Shaping a minibinder against transcription elongation factor GreA

A protein surface that mixes oily side chains with hydroxyls, carboxylates and exposed backbone poses a chemical problem: a binder must cover the nonpolar parts without stranding polar groups away from water. Here that surface belonged to GreA, a transcription elongation factor from Leuconostoc citreum, and the binder was a helical protein of 67 residues. All structures and outcomes were computed, by predicting each complex and scoring its interface, and none was measured.

The target sequence: MSEEKVFPMTAEGRDKLQAELEDLITRQRPEITNRIQIARSYGDLSENSEYQSAKDEQAFVEGRILTLKKMIENAEIIDPNATAADVVSLGKTVTFKELPDEEPETYAIVGSTESDPLAGKISNESAMAVALLDKKVGDKVSVPLPSGESIDVEILKVEK

The starting binder: PSEEEKERRRLIDIFVELFKEAEGLNLIPIFFVFEDYMRKGNFKGARKFLKELRAEVEFAKEERRRQ

A model of the two together, with the target as the first chain:
Amino acid sequence: MSEEKVFPMTAEGRDKLQAELEDLITRQRPEITNRIQIARSYGDLSENSEYQSAKDEQAFVEGRILTLKKMIENAEIIDPNATAADVVSLGKTVTFKELPDEEPETYAIVGSTESDPLAGKISNESAMAVALLDKKVGDKVSVPLPSGESIDVEILKVEK
Amino acid sequence: PSEEEKERRRLIDIFVELFKEAEGLNLIPIFFVFEDYMRKGNFKGARKFLKELRAEVEFAKEERRRQ
């Protein structure tokens, strides 16, 4: 019965999800509904690529709305100020390097609902983040790969 | 094993092979991007990413041969 997923995130992260949800409901959903109605008014839907494109977008919009509602309803707000400044936690930005001497990398640790590694945001559920959480500046951490091999990293900096 | 599990294992095997051959590339972003696709179950994105990664690995190998 109590198997609902909890979505850890910062208050800022939740605010961003709420803004996206509002835009979907108040702007995008009505816009796509109108496109569908106009396309249907032309009569022959079997050859109408605009109708099919609009239906595809409708499915995306409705699915995203449901997902966002669930994430927001089950959000767990994490305060990054609740841990020591040099300890890695959700809501903080960590700088680390692969040993022995690779270039440092910097990533914000976010809830899985906000992850975007190309934008510098890694999920708190990622293998790297799981290994780094609760560690502190100066720690050397081994991160397991699915193959059984590992990557060794050193934590250089933690910031709010 | 399910078709999803078979596909997951296949993609991971490909990734590990390419990851070992990715000398000269920044390995950490490569790992994060692949892992994020796999965690979200986006196997289509993962396949596309691996295809692009293979091309990048082969290009890097050719550049080393020319030096």
């Amino acid at each position: 019965m109590s198997e609902e997923k909890v979505f850890p995130m910062t208050a800022e992260g939740r605010d961003k999800l709420q803004a996206e949800l509002e835009d979907l409901i108040t702007r995008q959903r009505p816009e796509i509904t109108n496109r569908i109605q106009i396309a249907r008014s032309y009569g022959d839907l079997s050859e109408n690529s605009e109708y099919q494109s609009a239906k595809d977008e409708q499915a995306f919009v409705e699915g995203r709305i449901l997902t966002l509602k669930k994430m927001i309803e089950n959000a767990e707000i994490i305060d990054p100020n609740a841990t020591a400044a040099d300890v890695v936690s959700l809501g903080k930005t960590v700088t680390f390097k692969e040993l022995p001497d690779e270039e440092p990398e910097t990533y914000a640790i976010v809830g899985s609902t906000e992850s975007d590694p190309l934008a510098g945001k890694i999920s708190n559920e990622s293998a790297m983040a799981v290994a780094l959480l609760d560690k502190k500046v100066g720690d050397k951490v081994s991160v397991p790969l699915p193959s059984g091999e590992s990557i060794d990293v050193e934590i250089l900096k933690v910031e709010k | 094993p399910s078709e999803e599990e078979k596909e997951r294992r296949r993609l991971i095997d490909i990734f590990v092979e390419l990851f070992k051959e990715a000398e000269g590339l920044n390995l950490i972003p490569i790992f994060f991007v692949f892992e994020d696709y796999m965690r979200k179950g986006n196997f289509k994105g993962a396949r596309k990413f691996l295809k692009e990664l293979r091309a990048e690995v082969e290009f890097a190998k050719e550049e080393r041969r020319r030096q």

Each step changed the working design, meaning the best binder so far. Changes always refer to the binder, and residues numbered above 67 belong to the target. The starting design could not be placed on GreA with confidence.

Step 1 combined N26D, in the binder's loop, with E35D, in its second helix. Neither original residue had a known partner. The pair was computed to be unfavorable and was dropped. The binder's position remained uncertain, so no contact explained the result.

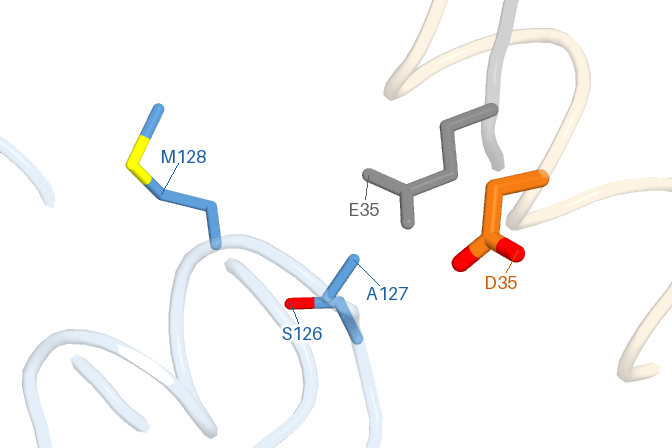
Binder change E35D near target S126, A127 and M128, with the old side chain gray, the new one orange and target residues blue. Throughout, dashed lines are the polar contacts of just the one model drawn; some don't hold up in repeat predictions, and the text doesn't count them.

Step 2 made L27K in the second helix, replacing a leucine whose contacts were unknown. The variant was inferior by the score. Exchanging a hydrocarbon side chain for a charged one produced no dependable binding mode.

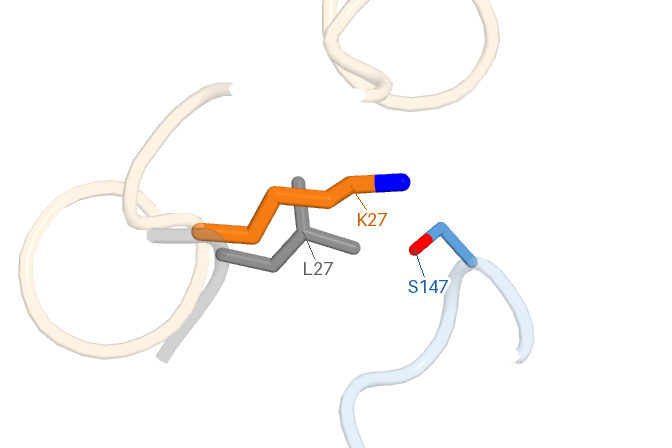
L27K near target S147, with the old binder laid onto the new pose.

Step 3 tried V33F, enlarging another second-helix residue with no assignable partner. This was predicted to impair binding. The complex was still too uncertain to show why.

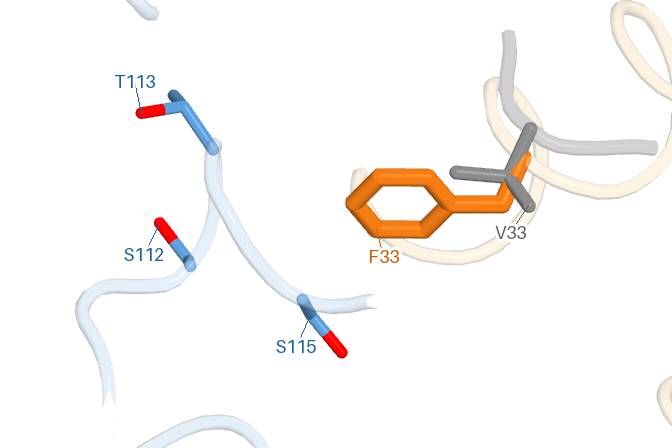
V33F near target S112, T113 and S115, with the old binder superimposed on the new pose.

Step 4 introduced K20R in the first helix, where the lysine likewise had no established contacts. The change was predicted to be tolerated, without benefit. Arginine kept the positive charge and left the placement unresolved, and the starting sequence remained the working design.

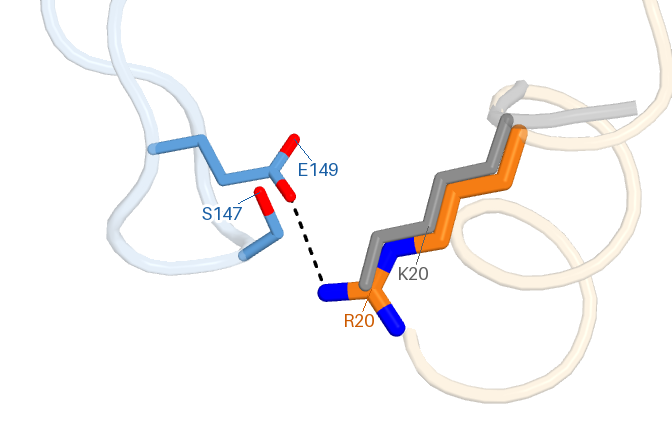
K20R with target S147 and E149.

Step 5 made P29R+F32V in the second helix, where neither the proline nor the phenylalanine had a defined partner. The pair was predicted to be highly advantageous and became the working design. The binder now had a credible position, with V32 nestled against target Y107, P117, I122 and M128, while R29 only grazed Y107. Valine may have fitted a hydrophobic hollow too small for phenylalanine, and removing proline may have helped the helix. Because the changes came together, neither could take the credit alone.

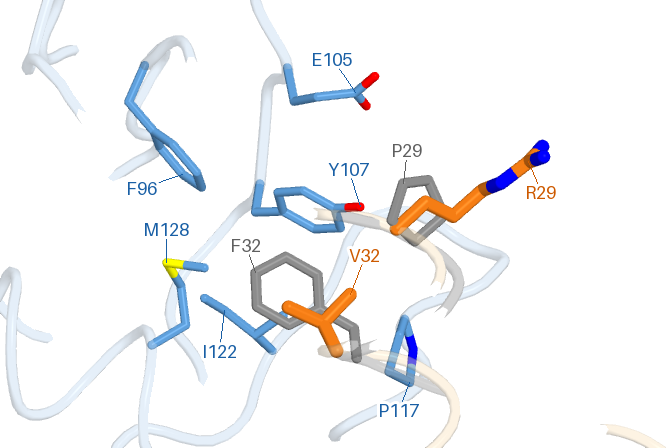
P29R+F32V among target F96, E105, Y107, P117, I122 and M128.

Step 6 tested V32N+D36A. V32 occupied that hollow, while D36 hydrogen-bonded to target S115 and lay against P117. The result was far inferior by the score, and the binder could no longer be placed reliably. A polar amide probably suited the hollow poorly, and alanine could not supply the hydrogen bond, but the costs could not be separated.

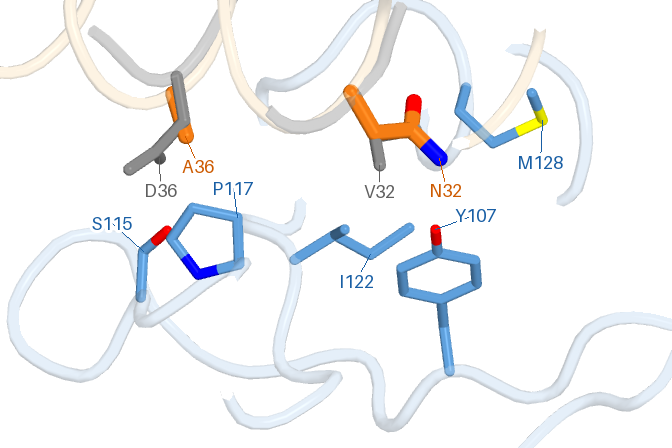
V32N+D36A with target Y107, S115, P117, I122 and M128.

Step 7 was V33I+R39Q, at a valine resting on target L118 and an arginine resting on S126. It was computed to be slightly unfavorable. I33 still met L118, and Q39 formed a hydrogen bond to the backbone of E125. At target P146, binder I12 gained contact as F15 lost it. These exchanges offered no clear cause for the small decline.

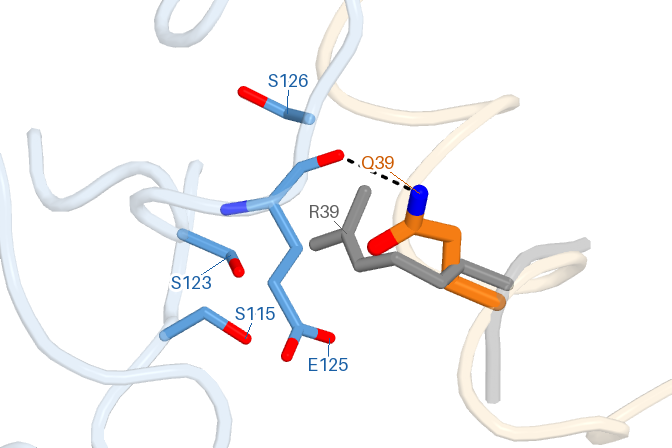
R39Q with target S115, S123, E125 and S126.

Step 8 made K40S, shortening a lysine that hydrogen-bonded to both the backbone and the side chain of target S115. The change was predicted to be severely damaging. S40 had no consistent partner, and binder F15, V16 and F31 all lost contact with P146, although F31 gained I151 and R39 bonded to the E125 backbone. Serine was probably too short to reach S115, and losing that tether may have shifted the binder.

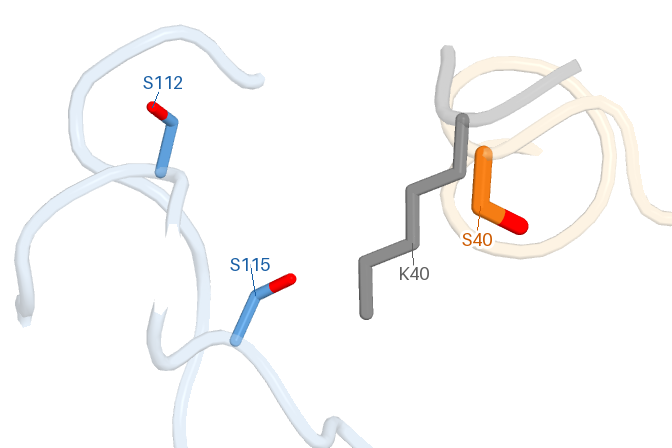
K40S with target S112 and S115.

Step 9 tried I28T. The isoleucine lay against target F96, E98 and E105, on the strands, and against M128. Threonine was predicted to impair binding. It kept F96 and M128, reached I151 and hydrogen-bonded to E105, but lost E98, while binder F15 and F19 lost P146 and I151, respectively. The new hydrogen bond apparently did not repay the loss of nonpolar surface.

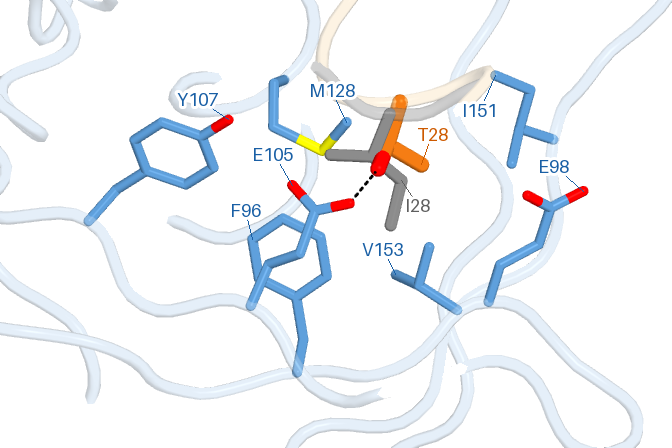
I28T among target F96, E98, E105, M128 and I151.

Step 10 made V32L in the hollow lined by target Y107, P117, I122 and M128. This was computed to be unfavorable. Leucine touched the same residues, but binder N26 lost its hydrogen bond to E105, F15 left P146 and F19 left I151. The longer side chain may have propped the binder away from these other partners.

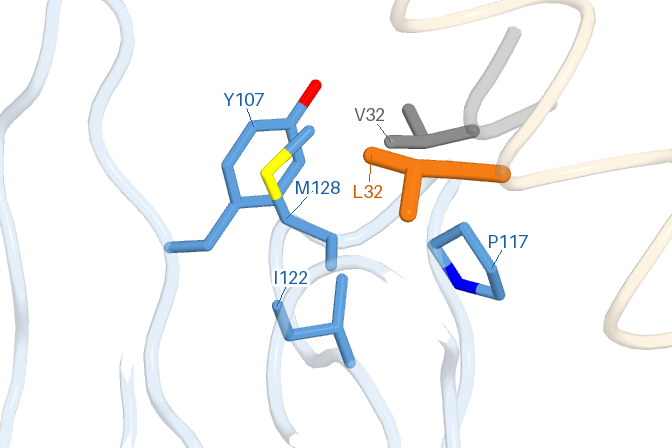
V32L with target Y107, P117, I122 and M128.

Step 11 introduced V32A+R39L, changing the same valine and the arginine beside target S126. The pair was inferior by the score. A32 merely brushed Y107, P117 and I122, while L39 kept the S126 contact. Binder R29 gained a salt bridge to E105, but F15 and F19 lost their packing. An underfilled hollow was a plausible cause, though R39L may have contributed.

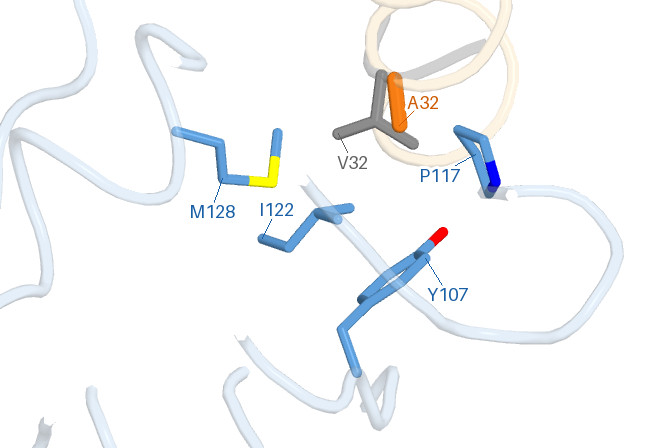
V32A with target Y107, P117, I122 and M128.

Step 12 tested V33Y at the valine touching target L118. It was predicted to be tolerated, with no clear gain, and was not kept. Tyrosine covered both P117 and L118, binder I28 reached K97 and V153, and R29 paired with E105. In exchange, F15 lost P146, V32 lost I122 and K40 lost its bond to the S115 side chain. Gains and losses seemed to cancel.

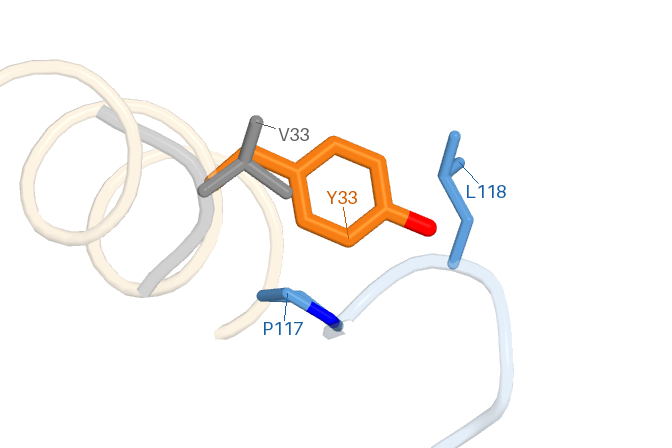
V33Y with target P117 and L118.

Step 13 made E35D alone. The glutamate lay against target S126 and A127 and hydrogen-bonded to the A127 backbone. The change was predicted to improve binding and joined the working design. Aspartate kept the hydrogen bond while giving up the packing, perhaps making the same link with less flexibility to lose. The contrast with step 1, where E35D accompanied N26D in an unplaced binder, showed why a change must be judged in context.

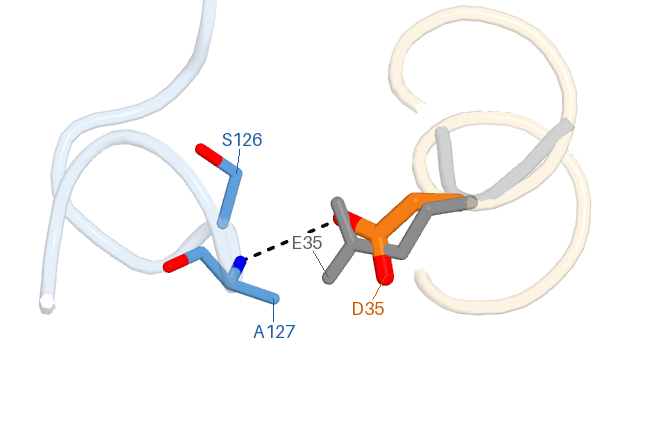
E35D with target S126 and A127.

Step 14 tried I12W+R39N. I12 only skimmed target P146, whereas R39 now hydrogen-bonded to S123 and lay along E125 and S126. The combination was predicted to be damaging. W12 settled on P146, but binder F15, V16 and F31 lost that proline, and N39 scarcely reached S126. Despite new contacts from binder K20, L27 and F31, crowding by tryptophan, the shorter reach of asparagine, or both may have tipped the balance.

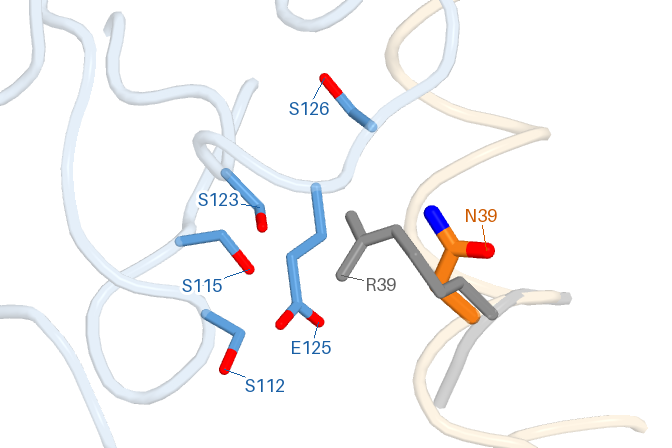
R39N with target S112, S115, S123, E125 and S126.

Step 15 made F15W, enlarging a first-helix ring that rested on target P146. The outcome was essentially unchanged by the score, and phenylalanine stayed. Tryptophan also met P146, while binder V16 lost that contact and F19 lost I151. The larger ring may only have made up for what its neighbors gave away.

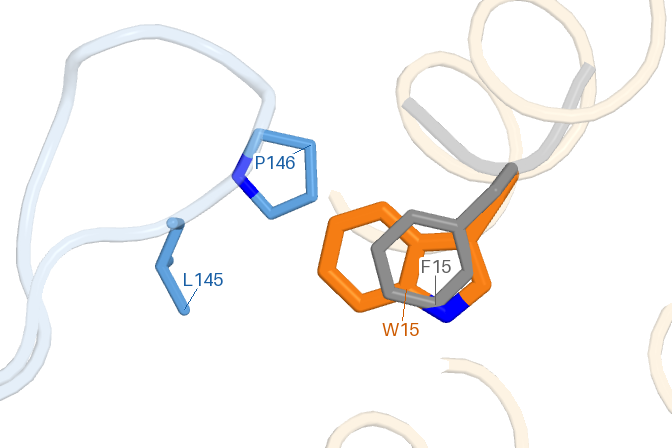
F15W with target L145 and P146.

Step 16 introduced I12T, where isoleucine made only glancing contact with target P146. The variant was slightly superior by the score and was carried forward. Threonine touched P146 just as lightly, so the contacts did not explain the gain. A smaller, more polar residue may simply have suited the edge of the interface.

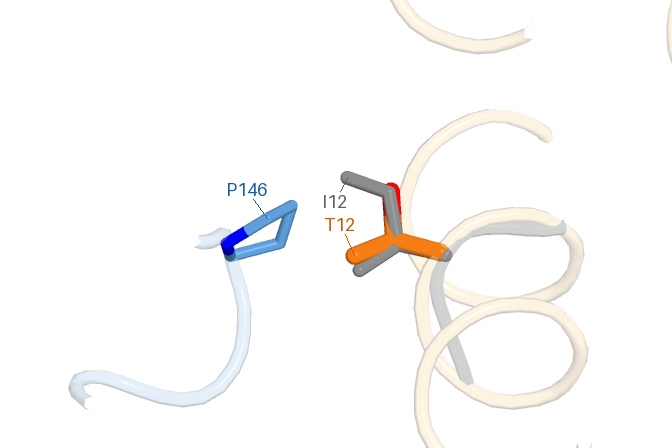
I12T with target P146.

Step 17 tested D36T, at the aspartate that hydrogen-bonded to target S115 and leaned on P117. It was computed to be strongly unfavorable. Threonine kept P117 but made no bond to S115, and binder K40 lost its bond to that serine's side chain as well. V33 moved from L118 to P117, and new polar contacts from R29 and R39 did not compensate. The carboxylate probably accepted the serine's hydrogen bond while helping to position K40, one helical turn away.

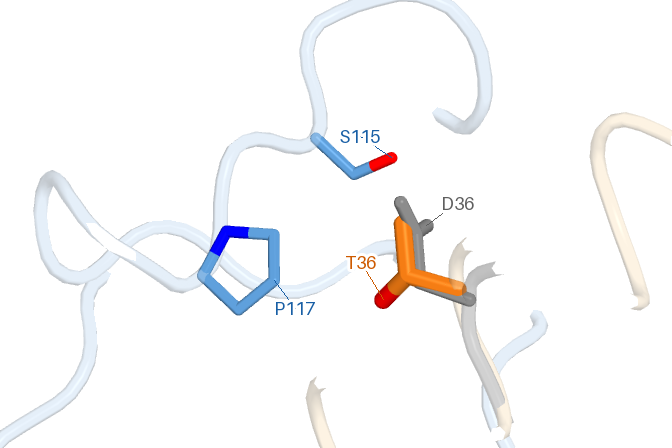
D36T with target S115 and P117.

Step 18 made F19Q, replacing a ring that lay on target L145 and I151. The change was computed to be about neutral and was not adopted. Glutamine made only faint contact with L145, S147 and E149, while binder L27 took up contact with I151. That substitute packing may have covered the loss, or the ring may have contributed little.

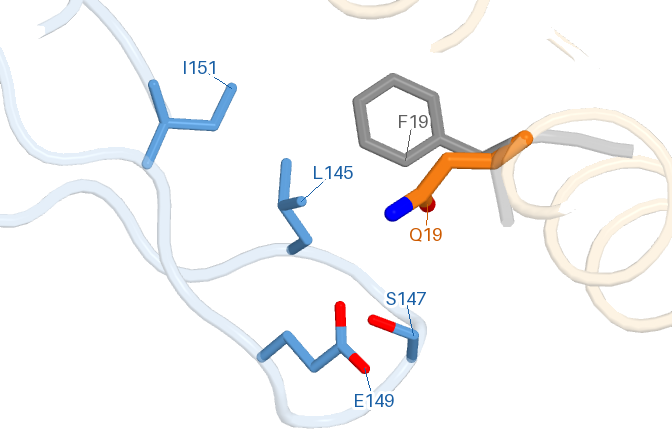
F19Q with target L145, S147, E149 and I151.

Step 19 tried I28K, at the isoleucine seated against target F96, E98, E105 and M128. Lysine was predicted to impair binding greatly, and no trustworthy placement remained. Although the nearby glutamates offered opposite charge, the likelier effect was to force a charged group against F96 and M128. As with threonine, the result suggested a need for nonpolar bulk here.

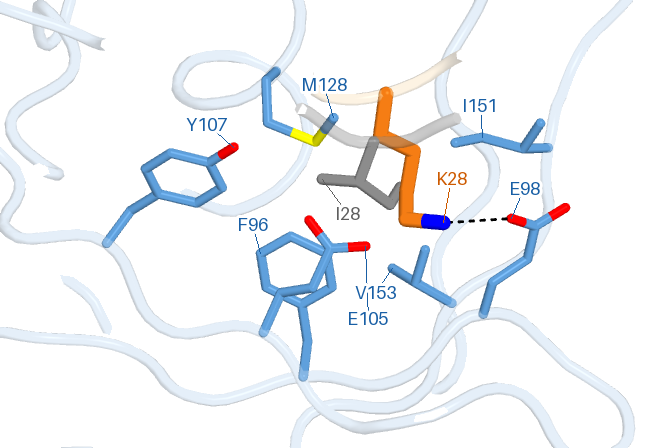
I28K among target F96, E98, E105, Y107 and M128.

The best design overall carried I12T+P29R+F32V+E35D. It was far superior to the start by the score, and its interface was predicted with confidence.

Its sequence: PSEEEKERRRLTDIFVELFKEAEGLNLIRIFVVFDDYMRKGNFKGARKFLKELRAEVEFAKEERRRQ

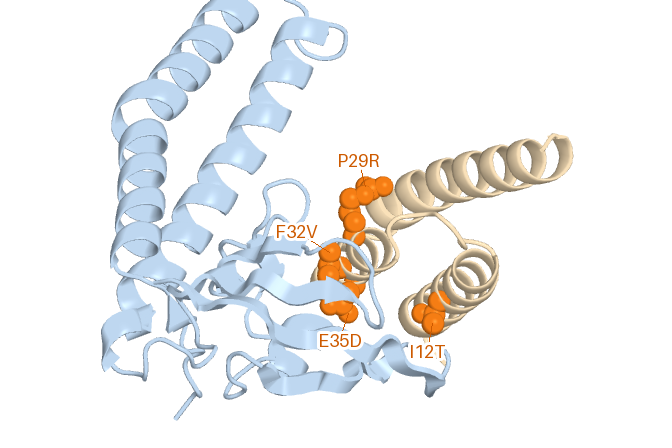
The whole final complex, with the target pale blue, the binder pale orange and side chains that differ from the start as orange spheres.

The predictions favored a binder whose second helix supplied a closely fitted hydrophobic center. Binder position 28 did best with isoleucine against target F96 and M128, and position 32 with valine among Y107, P117, I122 and M128, a fit that appeared together with P29R. Beside this center, they favored polar groups of suitable reach: binder D36 and K40 bonding to target S115, and the short carboxylate of D35 bonding to the A127 backbone. Binder N26 bonded to E105 and F31 covered A127, L145 and P146, but neither was tested alone. Nor was R39, although every pair that replaced it fared at least slightly worse.

The rim was more permissive in the models, accepting tryptophan at binder position 15, glutamine at 19 and tyrosine at 33, and slightly preferring threonine at 12. The changes to avoid, by these predictions, were polarity or charge at 28, a side chain larger than valine at 32 (and probably a smaller or polar one), and replacements at 36 or 40 that could no longer hydrogen-bond to target S115.